An arginine sat on a loop of our target, holding a positive charge beside a patch of phenylalanines and leucines. The target was a DUF961 domain-containing protein from Fusobacterium, possibly just one domain of it, and the binder was a nanobody of 116 residues.

The target sequence: MKITELKFELGQFGKRMNLVGVEPYYTYEAGKKTDKIGGYKYTTVLMDRDYEKIDIKIEGNRLIEEQEKYDIPVKFNGLEVSFYQDFTTKNLYLKATAKNLEILK

The starting nanobody: QVQLVESGGGLVQPGGRLRLSCAASGFDLKDALLQWYRQSPGTERELVAAIVGSGDSTDYGDSVKGRFTISRDNAKTTVYLEMNSLKPEDTATYYCSAFLFSRSYWGRGTQVTVSS

Predicted structure:
Amino acid sequence: MKITELKFELGQFGKRMNLVGVEPYYTYEAGKKTDKIGGYKYTTVLMDRDYEKIDIKIEGNRLIEEQEKYDIPVKFNGLEVSFYQDFTTKNLYLKATAKNLEILK
Amino acid sequence: QVQLVESGGGLVQPGGRLRLSCAASGFDLKDALLQWYRQSPGTERELVAAIVGSGDSTDYGDSVKGRFTISRDNAKTTVYLEMNSLKPEDTATYYCSAFLFSRSYWGRGTQVTVSS
């Protein structure tokens, strides 16, 4: 069994998330990065988990206007979490995607 | 800051048993995926055992199933590896690892040698 198949409950993220960054990610073809934007990566602080930062990918158009600085309470809808492992180092990495996000007030 | 310190390694005869400990600090065990890896010279590091810090889900490498047991004590902030029926091929440096969603952390390792 691969370690990446172990279940992690989404509740381990905690409830409070603050958006701190937005960057495009690009598609890959035949192992090469293309010029085509696949979507945007939302760097998010887990306020209830020692302020750890994670990246959440959302396919498609940018959902948050470009800003000089971000610190926005958000909620992600359709959040799915999985893991992958670097074959050489054995380090694990979070792979997180969502359908969209909502700004909280 | 996160720290992982392994202990309990040593020389043991084939068929023997050994208990490794990993003292953890700087995080709550419940927040991590906790792991033991091992590596012999000239080989790739391989998974020995893993346990979800918030529950009971475990996984083991095929070569150690039924012989090794991973466990944790959240109150002592310690992860354990109970090794039974040890074989010469279990000789390796054993590493404790913790995955907190931002990154993986590694201990320095403890040597286990199974020899007559």

Every structure and outcome here was computed: a model's assessment of the predicted interface decided each comparison, and nothing was assayed. Numbering runs sequentially along each chain, without an antibody scheme.

That arginine was the target's Arg49, and it began in a salt bridge with the nanobody's Asp31, in CDR1. From CDR3, Phe99 and Phe101 lay against a hydrophobic surface that included the target's Phe83 and Leu94, while CDR2 reached toward the target's N-terminus.

We began with K30I and F99S, and the mutant scored far below the starting design. Lys30 had only grazed the target's Gln12, but Phe99 had rested on the target's Phe83, Leu92, Tyr93 and Leu94. No reliable pose emerged, perhaps because nothing in this design made up for the missing ring.

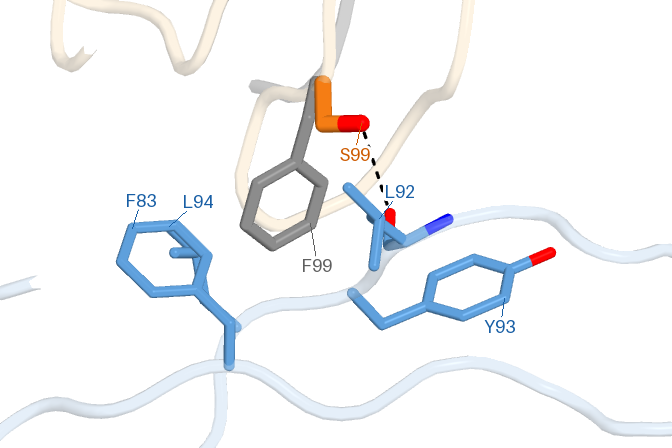
F99S is shown near the target's Phe83, Leu92 and Leu94, with the old side chain gray, the new one orange and target residues blue. The close-ups each come from a single predicted structure, whose polar contacts are dashed; only those that persist from model to model count as bonds in the text.

D31L with F101I underperformed in silico. Leu31 still touched the target's Arg49, but without the salt bridge or backbone hydrogen bond. The smaller Ile101 kept the target's Phe13 and Leu94 while giving up Phe8, Phe83 and a backbone hydrogen bond to Glu52. Either edit could have been responsible.

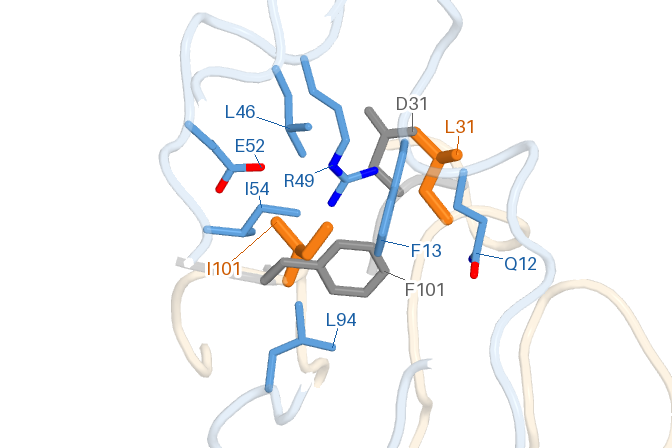
F101I and D31L are shown with the target's Phe13, Arg49, Glu52 and Leu94.

For K30I with S57Q, the predicted effect was negative. Ile30 stayed at the fringe of the target's Gln12. In CDR2, the longer Gln57 settled against the target's Leu6, but the nanobody's Asp59 lost that same leucine, so the new contact may have been merely a trade.

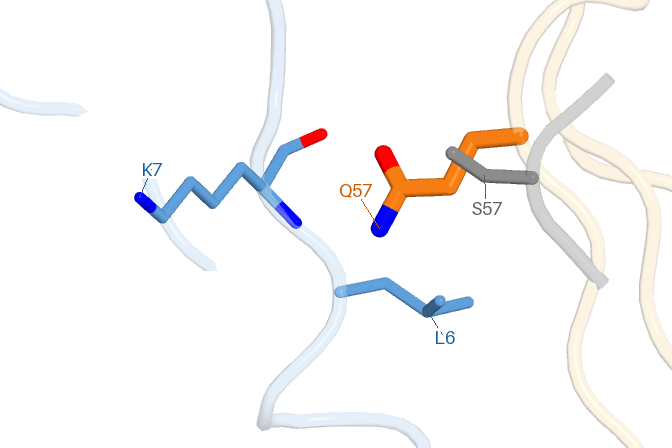
S57Q is shown beside the target's Leu6 and Lys7.

With D31L and D59R, the modelled interface improved. Leu31 gave up the salt bridge but kept its packing and backbone hydrogen bond with the target's Arg49. Arg59, in CDR2, lay on the target's Met1 and Leu6 as the aspartate had, and the nanobody's Val52 also reached Leu6. A positive charge may have better suited a stretch containing the target's Glu5. This became the best design so far, with both edits carried forward.

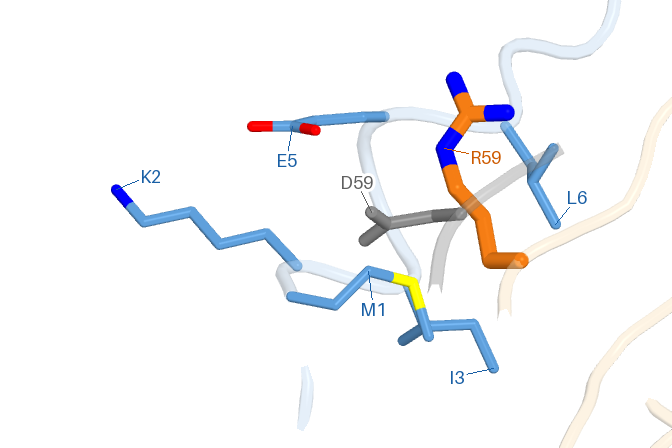
D59R is shown with the target's Met1, Ile3, Glu5 and Leu6.

K30I and F99S were then made on this new background, and the mutant outperformed it in silico. The pose shifted. Ile30, where lysine had made no steady contact, lay against the target's Gln12 and Arg49. Ser99 exchanged aromatic packing for a hydrogen bond to the backbone of the target's Leu92. The nanobody's Leu31 reached the target's Phe13 and Glu52, and its Asp28 formed a salt bridge with Arg49. The very pair that had failed earlier was now kept, presumably because Leu31, Arg59 or both supported the new pose.

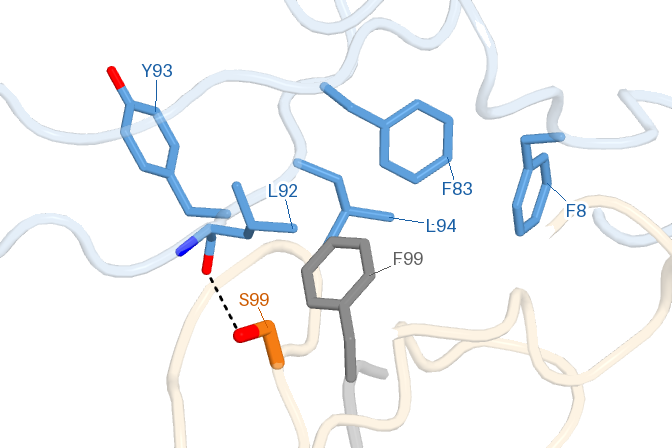
F99S is shown with the target's Phe83, Leu92, Tyr93 and Leu94.

S57Q with F101I scored below the best design so far. Gln57 preserved serine's hydrogen bond to the backbone of the target's Lys7, but packed against Lys7 instead of Leu6. Phe101 had by now occupied a broad hydrophobic pocket, and isoleucine retained the target's Ile54, Leu94 and Ala96 while losing Phe8, Phe13, Val81 and Lys95. The two costs could not be separated.

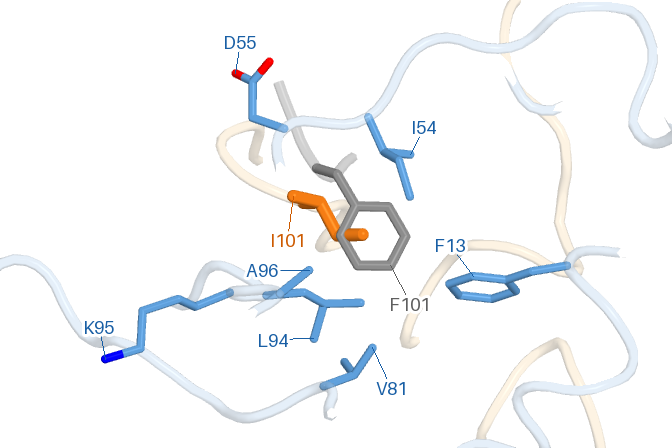
F101I is shown among the target's Phe13, Ile54, Val81, Leu94 and Ala96.

G55T with S104E left the prediction essentially unchanged. Where CDR2's glycine had made no steady contact, Thr55 touched the target's Lys7, Phe8 and Glu9 and hydrogen-bonded to the Lys7 backbone. Glu104, in CDR3, only brushed the target's Leu92 and Tyr93. Losses at the nanobody's Ile30 and Leu33 may have offset the gains, and neither edit was kept.

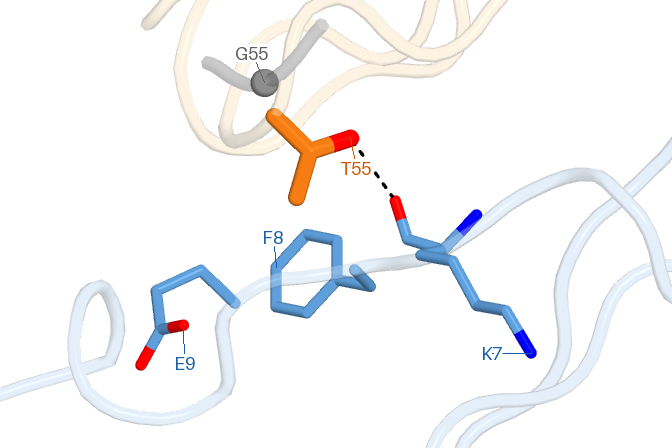
G55T is shown beside the target's Lys7, Phe8 and Glu9.

The predicted effect of S99P with L100Y was strongly negative, and the model could not place the nanobody with confidence. Proline lacked the hydroxyl and backbone NH with which serine could bond to the target's Leu92, and may have distorted CDR3. Tyrosine added bulk where Leu100 had hardly met the target.

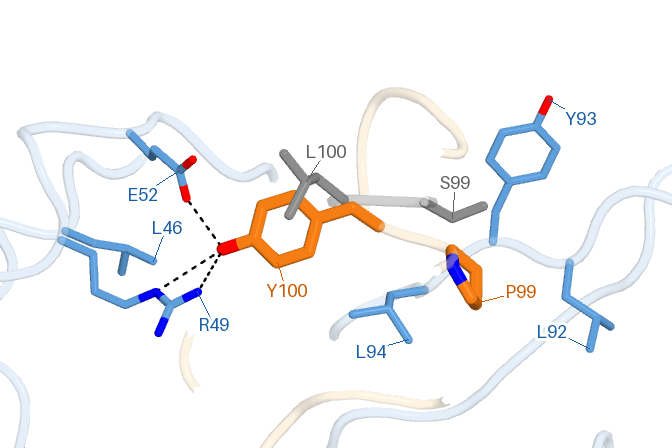
S99P and L100Y are shown with the target's Glu52, Leu92, Tyr93 and Leu94.

L31S with V52F underperformed badly in silico, again without a dependable pose. Leu31 had covered the target's Phe13, Leu46, Arg49 and Glu52, a span probably beyond serine. The nanobody's Val52 already met the target's Leu6, Phe8 and Phe83, so a ring there may have been too large.

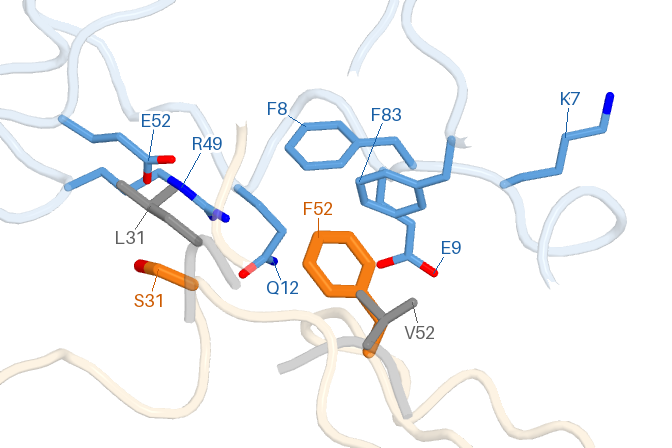
V52F and L31S are shown with the target's Phe8, Arg49, Glu52 and Phe83.

With L31Y and F101I, the modelled interface deteriorated sharply. Tyr31 gained a hydrogen bond to the backbone of the target's Arg49 but lost Phe13, and the salt bridge from the nanobody's Asp28 to Arg49 disappeared. Ile101 again filled less of the pocket. The bulky tyrosine may have disturbed the arrangement around the arginine.

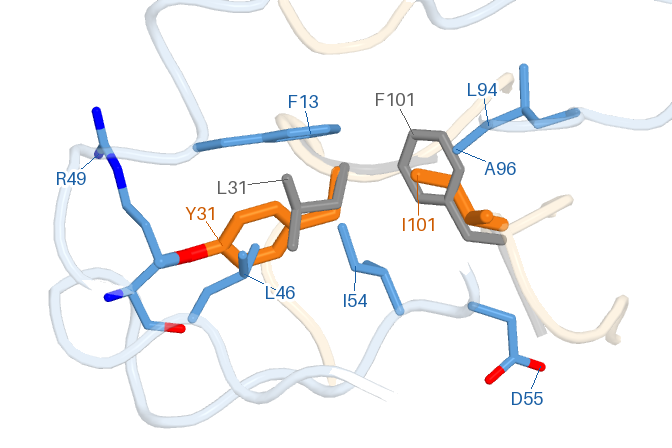
F101I and L31Y are shown with the target's Phe13, Leu46, Arg49 and Leu94.

S99R with F101V scored far below the best design so far, and no convincing complex formed. A long, charged arginine replaced the small serine next to the target's Leu92, while valine offered the hydrophobic pocket much less than phenylalanine had. Either could plausibly have unseated CDR3.

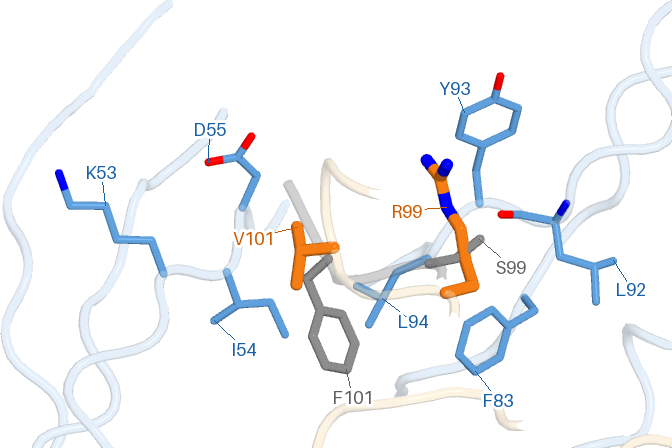
F101V and S99R are shown with the target's Ile54, Phe83, Leu92 and Leu94.

For L29F with F101I, the predicted effect was positive. Position 29, in CDR1, made no steady target contact before or after. Ile101 touched the target's Phe13, Ile54, Leu94 and Ala96, less than the ring had, while the nanobody's Leu31 gained the target's Gln12 and its Leu33 gained Leu94. Phe29 may have reshaped CDR1 from within, though the contacts did not settle that. Both edits went forward, and the earlier losses with F101I evidently depended on its context.

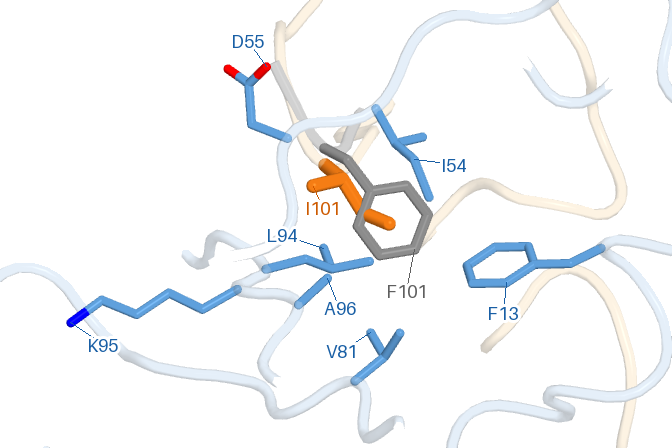
F101I is shown with the target's Phe13, Ile54, Leu94 and Ala96.

L31R with R103D fell far below this new design in silico and yielded no trustworthy pose. Arg31 brought a positive charge to where leucine had touched the target's Arg49. In CDR3, Asp103 replaced a salt bridge to the target's Glu52 with a like charge. Repulsion was plausible at both places.

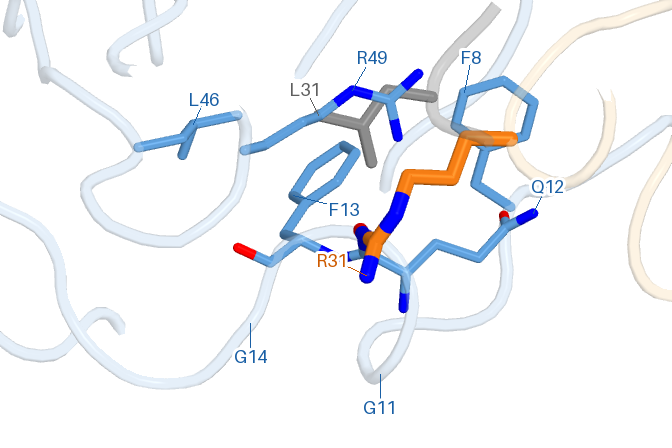
L31R is shown near the target's Gln12, Phe13 and Arg49.

The modelled interface also deteriorated severely with L33F and Q35M, leaving the pose uncertain. Leu33 had nestled among the target's Leu6, Phe83, Leu92 and Leu94, where a rigid ring may not have fitted. Gln35 had only skimmed the target's Leu92, and methionine's share in the result was unclear.

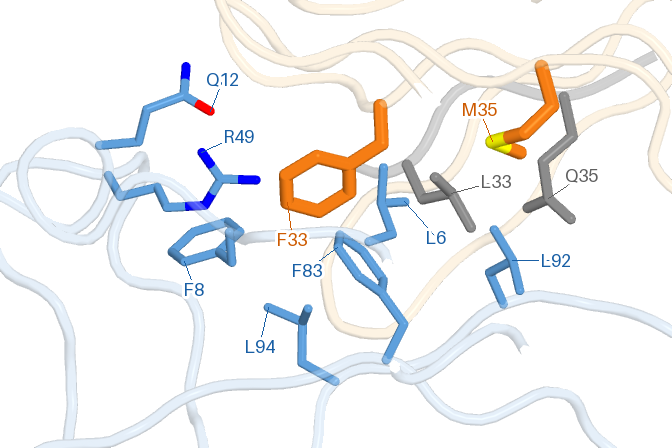
L33F and Q35M are shown with the target's Leu6, Phe83, Leu92 and Leu94.

I30L with S99N underperformed by a wide margin in silico. Leu30 held the target's Arg49 but let go of Gln12. Asn99 touched the target's Tyr93 and bonded to the backbone of Leu94 instead of Leu92. Both edits were chemically modest, suggesting that exact shape mattered at one or both positions.

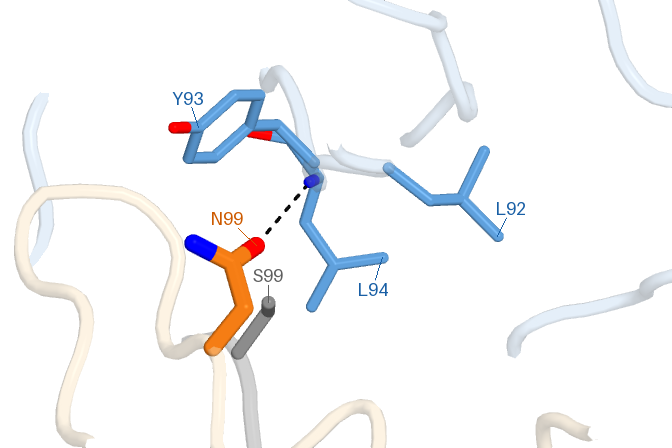
S99N is shown along the target's Leu92, Tyr93 and Leu94.

A50I and G55K, both in CDR2, had a large negative predicted effect. Ile50 pressed against the target's Met1, Leu6 and Leu92, where alanine had made little contact. But the nanobody's Leu33 lost Leu6 and its Leu47 lost Leu92, as though the added bulk had displaced them. Lys55, like glycine, scarcely reached the target's Glu9.

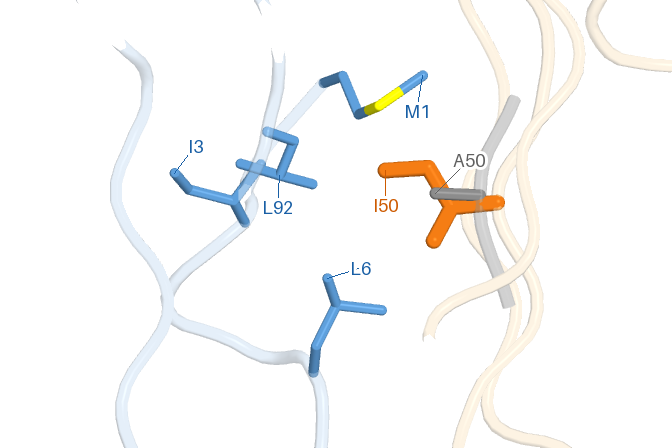
A50I is shown with the target's Met1, Ile3, Leu6 and Leu92.

V52I with S54R scored far below the best design so far. The nanobody's Ile52 kept the target's Phe83 and added Phe8. Arg54, however, gave up serine's packing on the target's Glu9 and Gln12, along with its hydrogen bond to Gln12. Losing that close polar fit seemed the likelier cause.

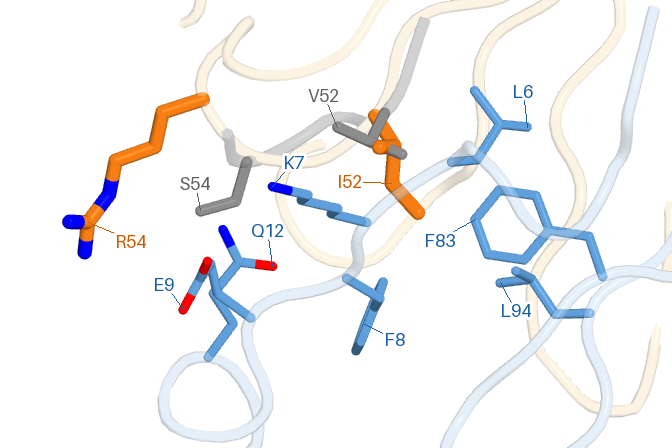
V52I and S54R are shown with the target's Phe8, Glu9, Gln12 and Phe83.

With S57Q and L100F, the modelled interface deteriorated greatly. Gln57 again moved from the target's Leu6 to Lys7, and the nanobody's Arg59 lost its salt bridge to the target's Glu5. Phe100 remained at the edge of the target's Leu94. Every mutant carrying S57Q had lost ground, though always with a second edit present.

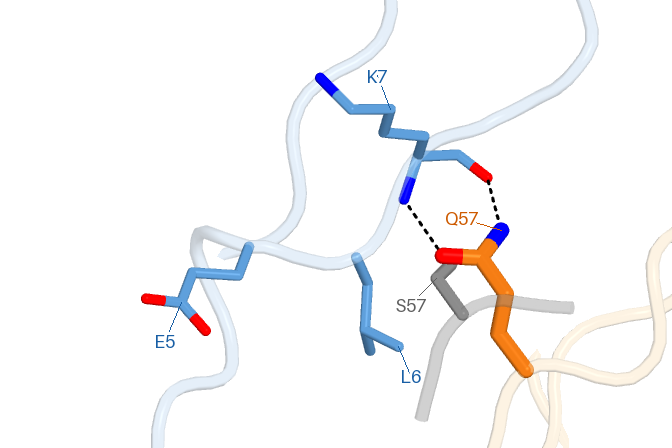
S57Q is shown beside the target's Glu5, Leu6 and Lys7.

D28N with I101V underperformed in silico. Neutral Asn28 could not keep the salt bridge to the target's Arg49, and the nanobody's Ile30 slipped off Gln12 and Arg49. The shorter Val101 no longer reached the target's Phe13. Each edit thus removed a contact that may have mattered.

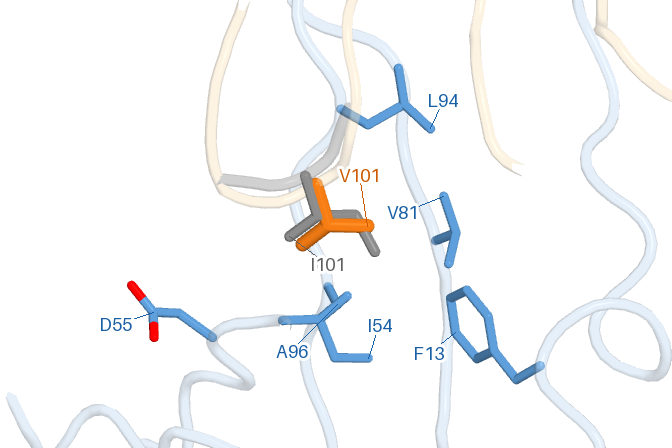
I101V is shown with the target's Phe13, Ile54, Leu94 and Ala96.

The best design overall was therefore the one that had gained L29F and F101I on top of D31L, D59R, K30I and F99S. It scored far above the start, with a confidently predicted interface.

Its sequence: QVQLVESGGGLVQPGGRLRLSCAASGFDFILALLQWYRQSPGTERELVAAIVGSGDSTRYGDSVKGRFTISRDNAKTTVYLEMNSLKPEDTATYYCSASLISRSYWGRGTQVTVSS

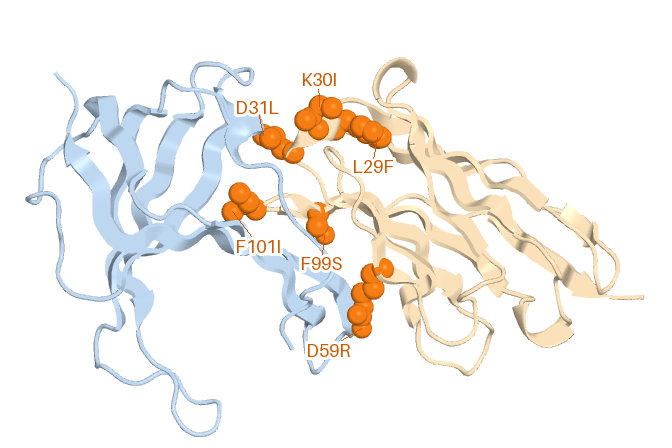
The whole final complex is shown with the target pale blue, the nanobody pale orange and the side chains that differ from the start as orange spheres.

So what did this target want? With edits made in pairs and effects that depended on background, the answer was a pattern of predicted preferences. The predictions favored aliphatic side chains at the centre: the nanobody's Ile30 and Leu31 around the target's Gln12 and Arg49, its Leu33 and Val52 on the target's Phe83, and, in the company of Phe29, its Ile101 among the target's Phe13, Ile54, Leu94 and Ala96.

Around that centre, they favored complementary charges, with the nanobody's Asp28, Arg59 and Arg103 facing the target's Arg49, Glu5 and Glu52, respectively. They also favored small hydrogen-bonding serines at nanobody positions 54, 57 and 99, meeting the target's Gln12 and the backbones of Lys7 and Leu92. The framework's Tyr37, Arg45, Leu47 and Trp106 completed the interface at the target's Asn91 and Leu92.

The changes to avoid, on these predictions, were enlarging those serines, adding bulk at nanobody positions 31, 33, 50, 52 or 100, shrinking Leu31 or Ile101, and removing or reversing the paired charges. Above all, the predictions favored a fit that preserved neighbouring contacts, since a side chain that touched more of the target often came with losses beside it.